The target is a MafI family immunity protein from Kribbella amoyensis.

Target sequence: MWWRKRTGSARTPGRVDKVGWDDLLGRLRAVVLDVEASLAPERVQTIWELIDVGEPGIALELLCANLDDLEIEISSSTFTAIKAAGLTMQVDPSYWEVLQVAER

Starting nanobody (VHH), numbered sequentially along the chain: QVQLVESGGGLVRTGGSLRLSCAASGSISGFIIMKWYRQAPGLQREWIATIFYNGVTSYASSVEGRFTGSRENEETVYLYLNNLEPEDTAVYYCEVLGRGTFRNYWGQGTQVTVSS

In silico complex, binder last:
């Protein structure tokens, strides 16, 4: 959401250069790969579609909502990656604050 | 309870045009993805169009160039059907993934009949 409101539809958000944006998307994709076996296949496909069309914020919201709904326990490293991506994209923290994180 | 309502179907001649609409009845906080499908008698349901929240669209090859999807607002999407052919005769359905609910909803369908 934050990126679209800053206008510049053909570029990465103004505070994150192209390399930083590609790194964010790469880390988000890695999170999806890490947890996809725990989610319904059609939901995973929808998450991928959202990332691919330039909606990674909504993709993260959907990912978190499904992890929470299914009570999926995620690793500390996966949680850290979700939080970092969410902060960068200005996703509401409530999406990841409810997630179940495995004890180390 | 959220339910989708399709409308705008009807009988048209070959070469004609229709505008279908899909609107949520009930409270959702907008949609993440809205998809259009159709089902002709005796055939499997066929995906024909996707409209993403950000306005990006994609189409099945069978309708690309003739059908155009657009978002009217947070809860309403249109599908413009142009240059209709008898093979386009089907019940048209919309499916929405609601942003506020993160659940999928389907409408009951609207009949499109294209006469030669």
């Amino acid at each position: 959401m934050w990126w679209r409101k800053r206008t510049g539809s053909a570029r990465t958000p103004g505070r994150v250069d192209k390399v930083g944006w590609d790194d964010l998307l790469g880390r988000l994709r890695a999170v999806v790969l890490d947890v996809e076996a725990s989610l319904a296949p059609e939901r995973v496909q929808t998450i991928w579609e959202l990332i691919d069309v330039g909606e990674p914020g909504i993709a993260l919201e959907l990912l978190c909502a499904n992890l929470d709904d299914l009570e999926i326990e995620i690793s500390s490293s996966t949680f850290t990656a979700i939080k970092a991506a969410g902060l960068t994209m200005q996703v509401d923290p409530s999406y990841w604050e409810v997630l179940q994180v495995a004890e180390r | 309870q959220v339910q989708l309502v399709e409308s705008g179907g009807g009988l048209v001649r070959t070469g004609g045009s229709l505008r279908l609409s899909c609107a949520a009845s009930g409270s959702i906080s907008g949609f993440i993805i809205m998809k259009w499908y159709r089902q002709a008698p005796g055939l499997q349901r066929e995906w024909i169009a996707t409209i993403f929240y950000n306005g990006v669209t994609s189409y099945a090859s069978s309708v690309e160039g003739r059908f155009t999807g657009s978002r009217e607002n947070e809860e309403t999407v249109y599908l413009y059907l142009n240059n209709l052919e008898p093979e386009d005769t089907a019940v048209y359905y919309c499916e929405v993934l609601g942003r506020g609910t993160f659940r999928n909803y389907w409408g009951q369908g609207t009949q499109v009949t294209v006469s030669s």

All structures and outcomes here are model predictions, and none has been tested in the lab.

The first design makes the substitution R99Y in the binder's CDR3, where the arginine rests against target I58 and forms a salt bridge with E61. The modeled complex suggests that R99Y tightens binding relative to the starting nanobody. The pose shifts, and the tyrosine lies against target I58 and E61 while hydrogen bonding to the glutamate. The ring probably offers a broader packing surface without giving up the polar contact. This design becomes the running best.

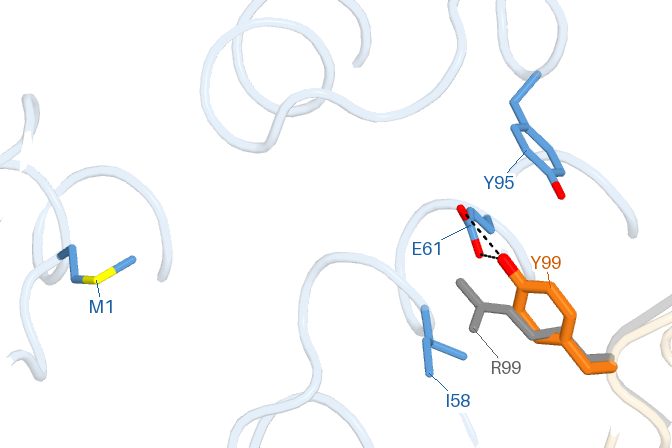
Binder R99Y near target I58, E61 and Y95, with the old side chain in gray, the new one in orange and target residues in blue. These views use one predicted model apiece and draw its polar contacts as dashes; the text counts only contacts that most of the models share.

F52T changes a CDR2 phenylalanine that covers target E49, L50 and V53. If it goes ahead, the running best is predicted to remain the better binder by far. Threonine reaches only target V53, and although binder I33 picks up target E49, binder L97 loses its packing against target L62. A small polar side chain seems unable to cover this helix face as a ring does, so F52 stays.

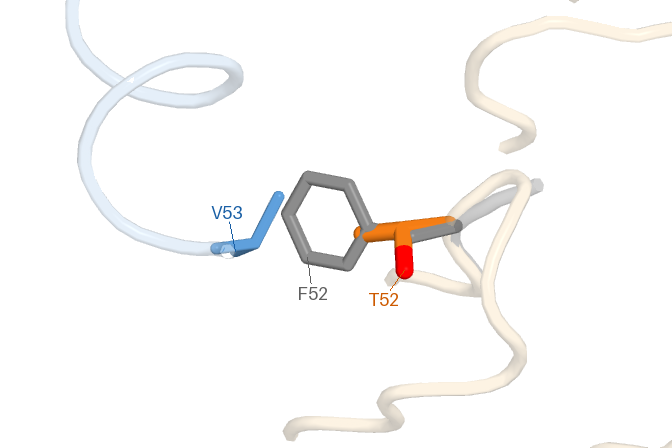
Binder F52T beside target V53, with the old binder laid onto the new pose.

Next door, Y53L replaces a binder tyrosine that leans on target I58. The variant's affinity is estimated to be close to that of the running best. Leucine only grazes target I58, and binder L97 again eases off target L62. Neither packing contact appears essential, but the substitution is not kept.

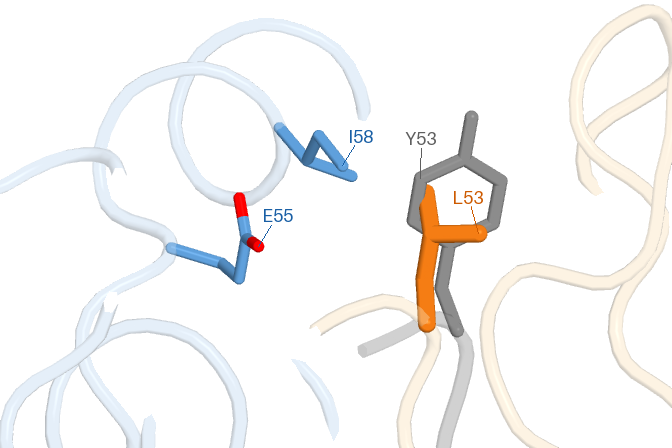
Binder Y53L with target E55 and I58.

Y53S and S58R come together in CDR2, replacing that same tyrosine and a serine with no steady target contact. For the binder carrying both, the predicted association is favored over the running best. In a shifted pose, S53 just reaches target I58, R58 brushes target D52 and V53, and binder N54 gains a hydrogen bond to target E55, while binder L97 loosens from target L62. The smaller serine may give N54 room to settle, and the arginine may suit the acidic surface nearby, but neither can be credited alone. Both join R99Y in the running best.

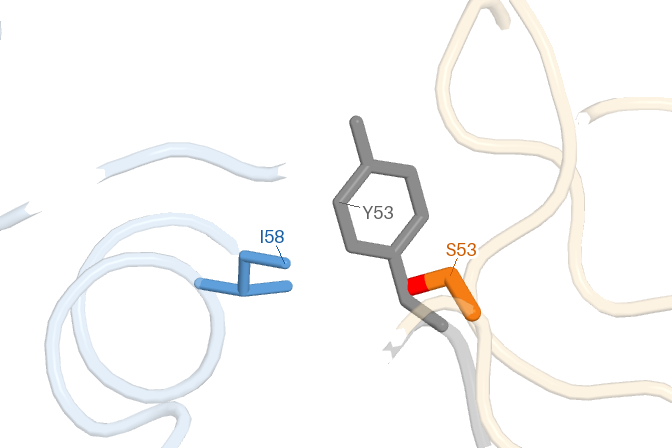
Binder Y53S beside target I58, with the old binder laid onto the new pose.

The next design pairs I33Y with L97I. Binder I33, in CDR1, sits against target L50, while L97, in CDR3, lightly touches target R43, T46 and L62. This variant is expected to bind much less tightly than the running best. The pose moves, Y33 meets target T46 in place of L50, and I97 keeps only a faint contact with target R43. The tyrosine may be too bulky, or the beta-branched isoleucine poorly shaped for its spot. Both are dropped.

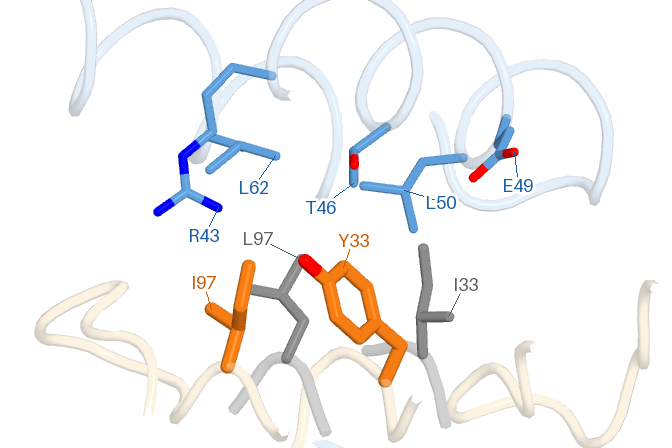
Binder I33Y and L97I among target R43, T46, E49, L50 and L62.

S29G alters a CDR1 serine that has no stable contact with the target. The modeled complex suggests that binding is essentially unchanged from the running best. Glycine makes no steady contact either, which fits a position outside the main interface, and the serine is retained.

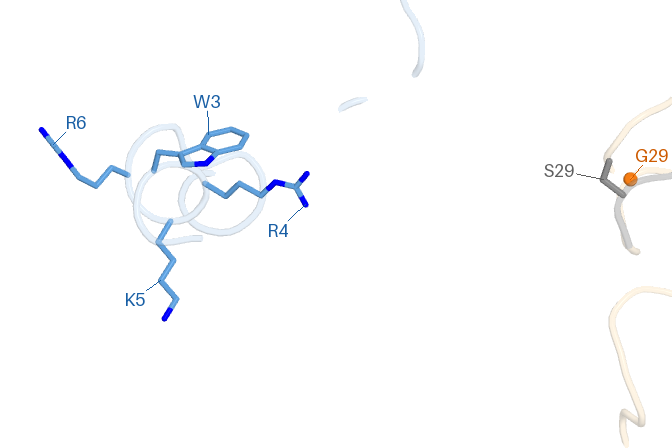
Binder S29G with target W3, R4, K5 and R6.

I32K and R58H change a CDR1 isoleucine nestled against target L50 and I58, and the arginine that skims target D52 and V53. If they go ahead, the running best is expected to be much the better binder. The variant cannot be placed on the target with confidence, so there are no new contacts to interpret. Forcing a charged lysine against a hydrophobic patch is a plausible cause, though the histidine may contribute. Neither is kept.

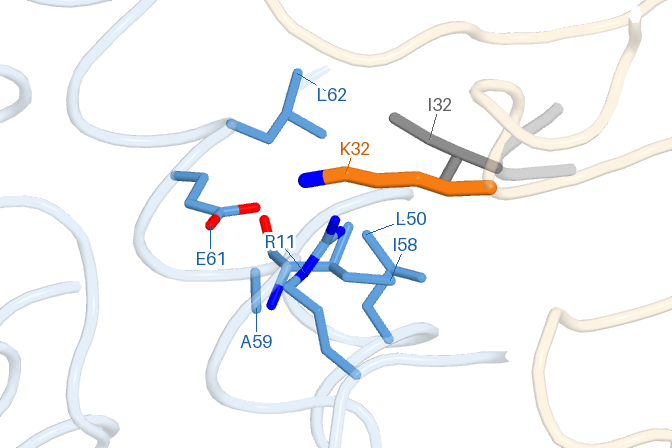
Binder I32K near target L50, I58, E61 and L62, with the variant laid onto the earlier design's pose.

S29Y puts a large aromatic residue in place of the CDR1 serine that lacks a steady partner. Its affinity is estimated to be about that of the running best. The tyrosine only glances off target W2, near the N-terminus, which is probably too little contact to matter. The running best stands.

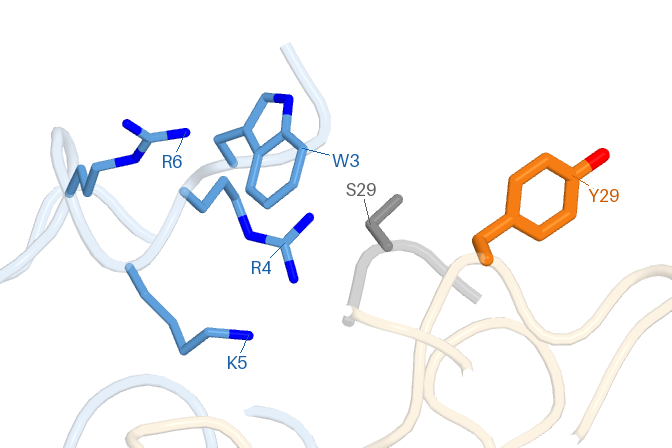
Binder S29Y alongside target W3, R4, K5 and R6.

F52Y adds a hydroxyl to the binder ring lying over target E49, L50 and V53. For this binder, the computed association is on par with the running best. Tyrosine still covers target E49 and V53 and hydrogen bonds to E49, but no longer packs against L50. Set beside F52T, this suggests that the ring is what counts, with the hydroxyl roughly an even trade. F52 is retained.

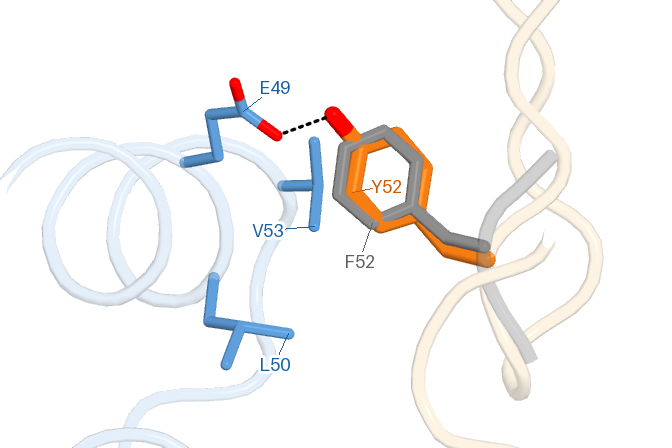
Binder F52Y with target E49, L50 and V53.

S29E and Y99L change the same peripheral serine and the CDR3 tyrosine, which in the current model contacts target W3 and hydrogen bonds to E61. The variant is predicted to bind less tightly than the running best. E29 forms a salt bridge with target R6, while L99 merely brushes that arginine. Since other substitutions at binder position 29 make little difference, losing the tyrosine's contacts is the likelier cause. The pair is discarded.

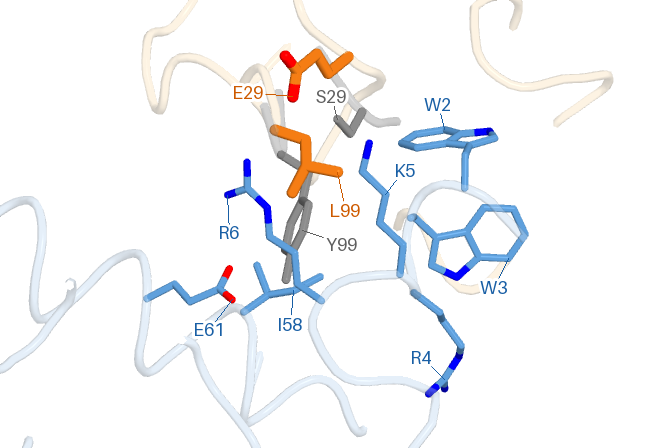
Binder Y99L and S29E with target W3, R6, I58 and E61.

I32F and G100I enlarge the binder isoleucine on target L50 and I58, and a CDR3 glycine without a steady contact. The modeled complex suggests that they loosen binding greatly versus the running best. The pose shifts, both new side chains meet target W2, and F32 keeps target I58 but loses L50. The ring may not fit this patch, or the loop may need glycine's flexibility. Neither is carried forward.

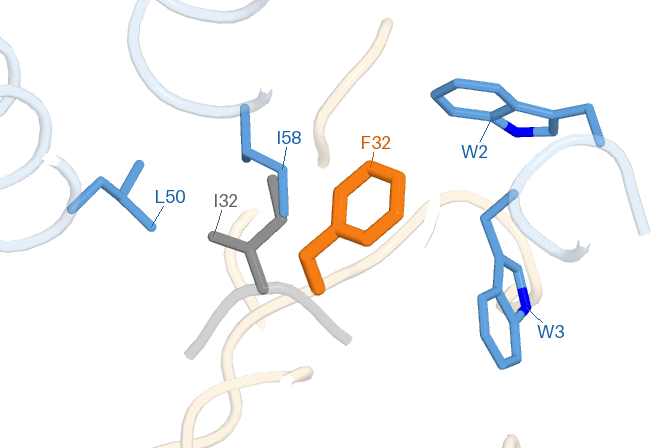
Binder I32F with target W2, W3, L50 and I58.

Y99F removes just the hydroxyl from the binder tyrosine that touches target W3 and bonds to E61. If it goes ahead, the running best is predicted to stay the better binder. Phenylalanine cannot make the hydrogen bond and is left in marginal contact with target E61. This single substitution points to the hydroxyl as a real part of the tyrosine's value, so Y99 stays.

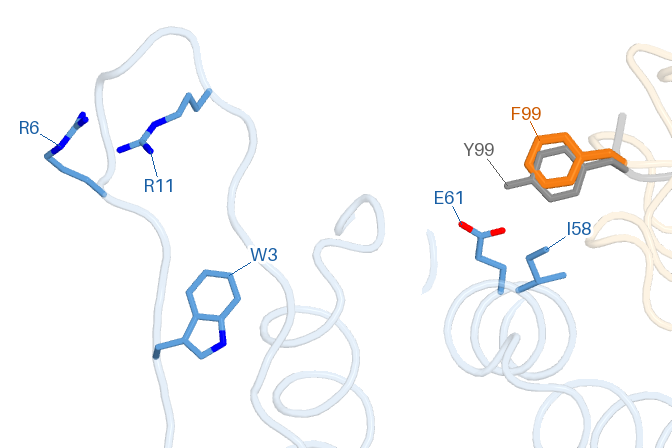
Binder Y99F near target W3, I58 and E61.

F52Y now comes with F102K. Binder F52 covers target E49, L50 and V53, while F102, in CDR3, nestles among target E61, L62, A65 and Y95 and makes a backbone hydrogen bond to R43. The variant's affinity is estimated to be far lower than that of the running best. K102 keeps only the backbone bond, and Y52 only target V53. In the shifted pose, binder S53 takes over from N54 in bonding to target E55, and the binder's G100 backbone bonds to target R43 and N66. Because F52Y alone is neutral, the lost ring at 102 is the probable cause, and the new hydrogen bonds apparently cannot compensate. The design is set aside.

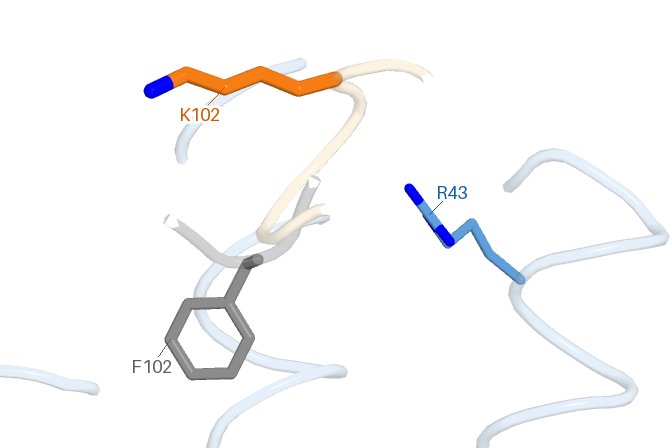
Binder F102K beside target R43, with the old binder laid onto the new pose.

L97S with Y99F changes the binder leucine that skims target R43, T46 and L62, and the tyrosine that engages target W3 and E61. For this binder, the predicted association is strongly disfavored relative to the running best. The pose moves, with F99 settling against target W3, E61, L62 and A65, and S97 hardly reaching target R43. Binder I32 loses target L50, binder F102 loses target E61, and the salt bridge from binder K35 to target E49 breaks. The drop exceeds that for Y99F alone, so the leucine may help hold the interface in register. Neither substitution is kept.

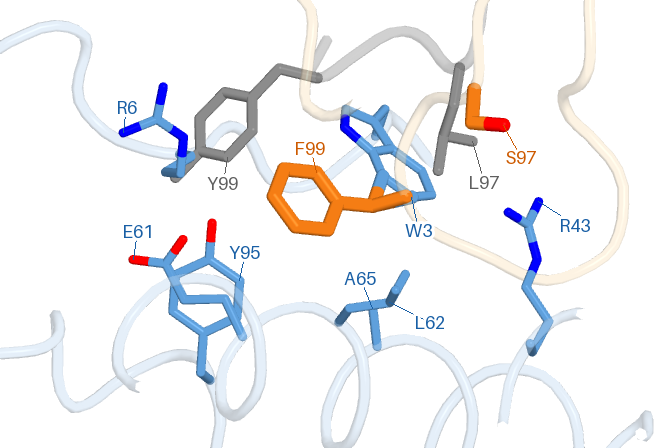
Binder Y99F and L97S near target W3, R43, E61, L62 and A65, with the old binder laid onto the new pose.

I32V and G98A trim the binder isoleucine on target L50 and I58 and add a methyl to a CDR3 glycine with no steady contact. The variant is expected to bind more tightly than the running best. The pose shifts, yet V32 touches the same residues and A98 gains no steady partner, so the contacts do not explain the result. Valine might fit more snugly, or alanine might stiffen the loop. Both enter the running best.

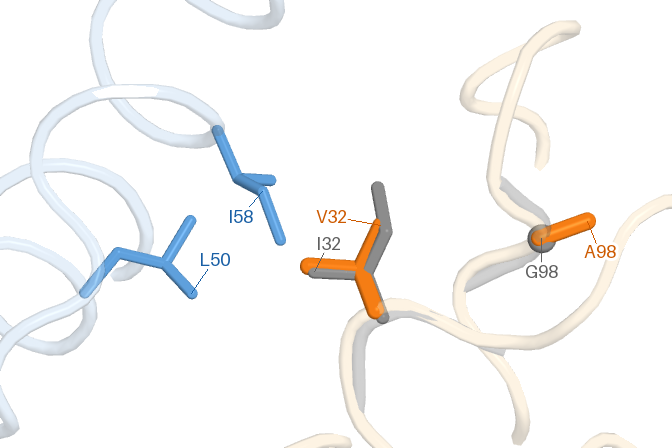
Binder I32V and G98A with target L50 and I58.

S29G is tried on this new background, where the binder serine still has no lasting target contact. The modeled complex suggests no real change in binding versus the running best. Glycine again finds no partner, consistent with a tolerant position, and is not adopted.

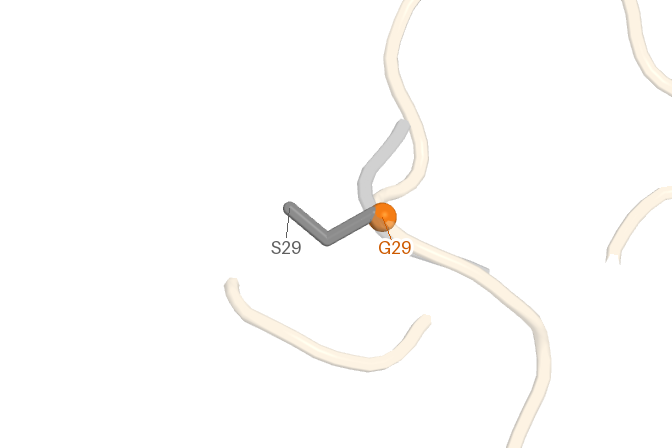
Binder S29G, with no target residue close enough to be drawn.

L97F enlarges the CDR3 leucine that lightly touches target R43, T46 and L62. If it goes ahead, the running best is predicted to remain the better binder. Phenylalanine presses more fully against those residues and binder E74 picks up target M1, but binder F52 loses target L50. The added bulk may improve local packing at a neighbor's expense, and L97 stays.

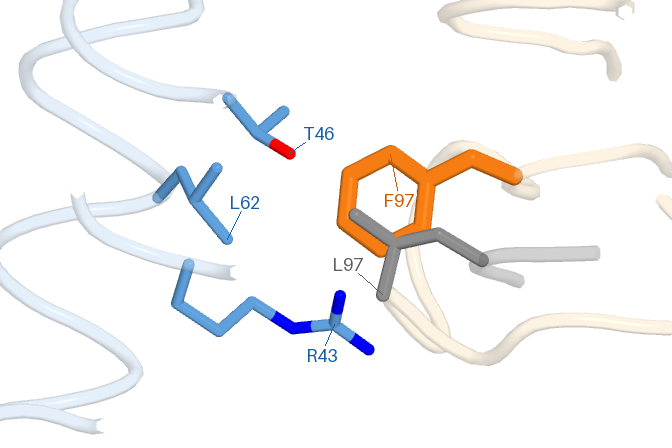
Binder L97F with target R43, T46 and L62.

The best design overall carries I32V, Y53S, S58R, G98A and R99Y. It is predicted to bind far better than the starting nanobody, and its interface is modeled with confidence.

Final sequence: QVQLVESGGGLVRTGGSLRLSCAASGSISGFVIMKWYRQAPGLQREWIATIFSNGVTRYASSVEGRFTGSRENEETVYLYLNNLEPEDTAVYYCEVLAYGTFRNYWGQGTQVTVSS

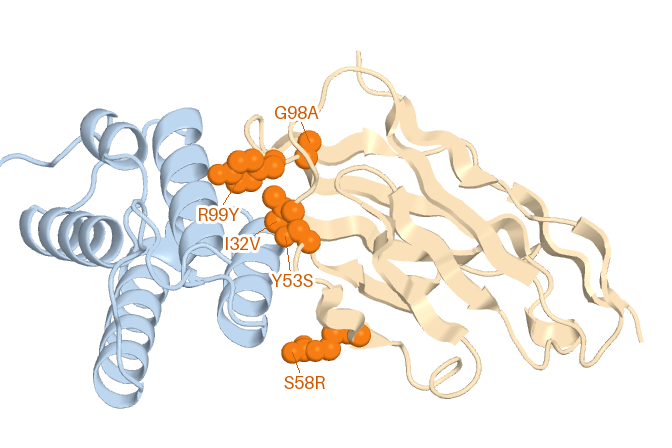
The whole final complex, with the target in pale blue, the binder in pale orange and the side chains that differ from the start as orange spheres.

Against this target, the predictions favor a binder that covers the exposed hydrophobic residues of the helices and makes hydrogen bonds around them. In CDR3, that means phenylalanine at 102 against target E61, L62, A65 and Y95, and tyrosine at 99, whose ring meets target I58 and whose hydroxyl bonds to E61. Binder N104 and the F102 backbone hold target R43.

In CDR2, the models favor an aromatic residue at 52 over target E49 and V53, supported by binder V56 on target V53 and by binder N54, which bonds to target E55 and the V53 backbone. In CDR1, position 32 suits a modest aliphatic side chain against target L50 and I58. The binder substitutions Y53S with S58R, and I32V with G98A, are supported only as pairs.

The predictions argue against replacing the binder's ring at 52 with a small polar residue or the one at 102 with lysine, and against removing the hydroxyl at 99. Leucine is the safest choice at 97, since every design that changes it fares worse. Charge or bulk at 32 and bulk at 33 or 100 also look risky, though each appears only alongside another substitution. Binder position 29 shows no predicted benefit from any substitution tried.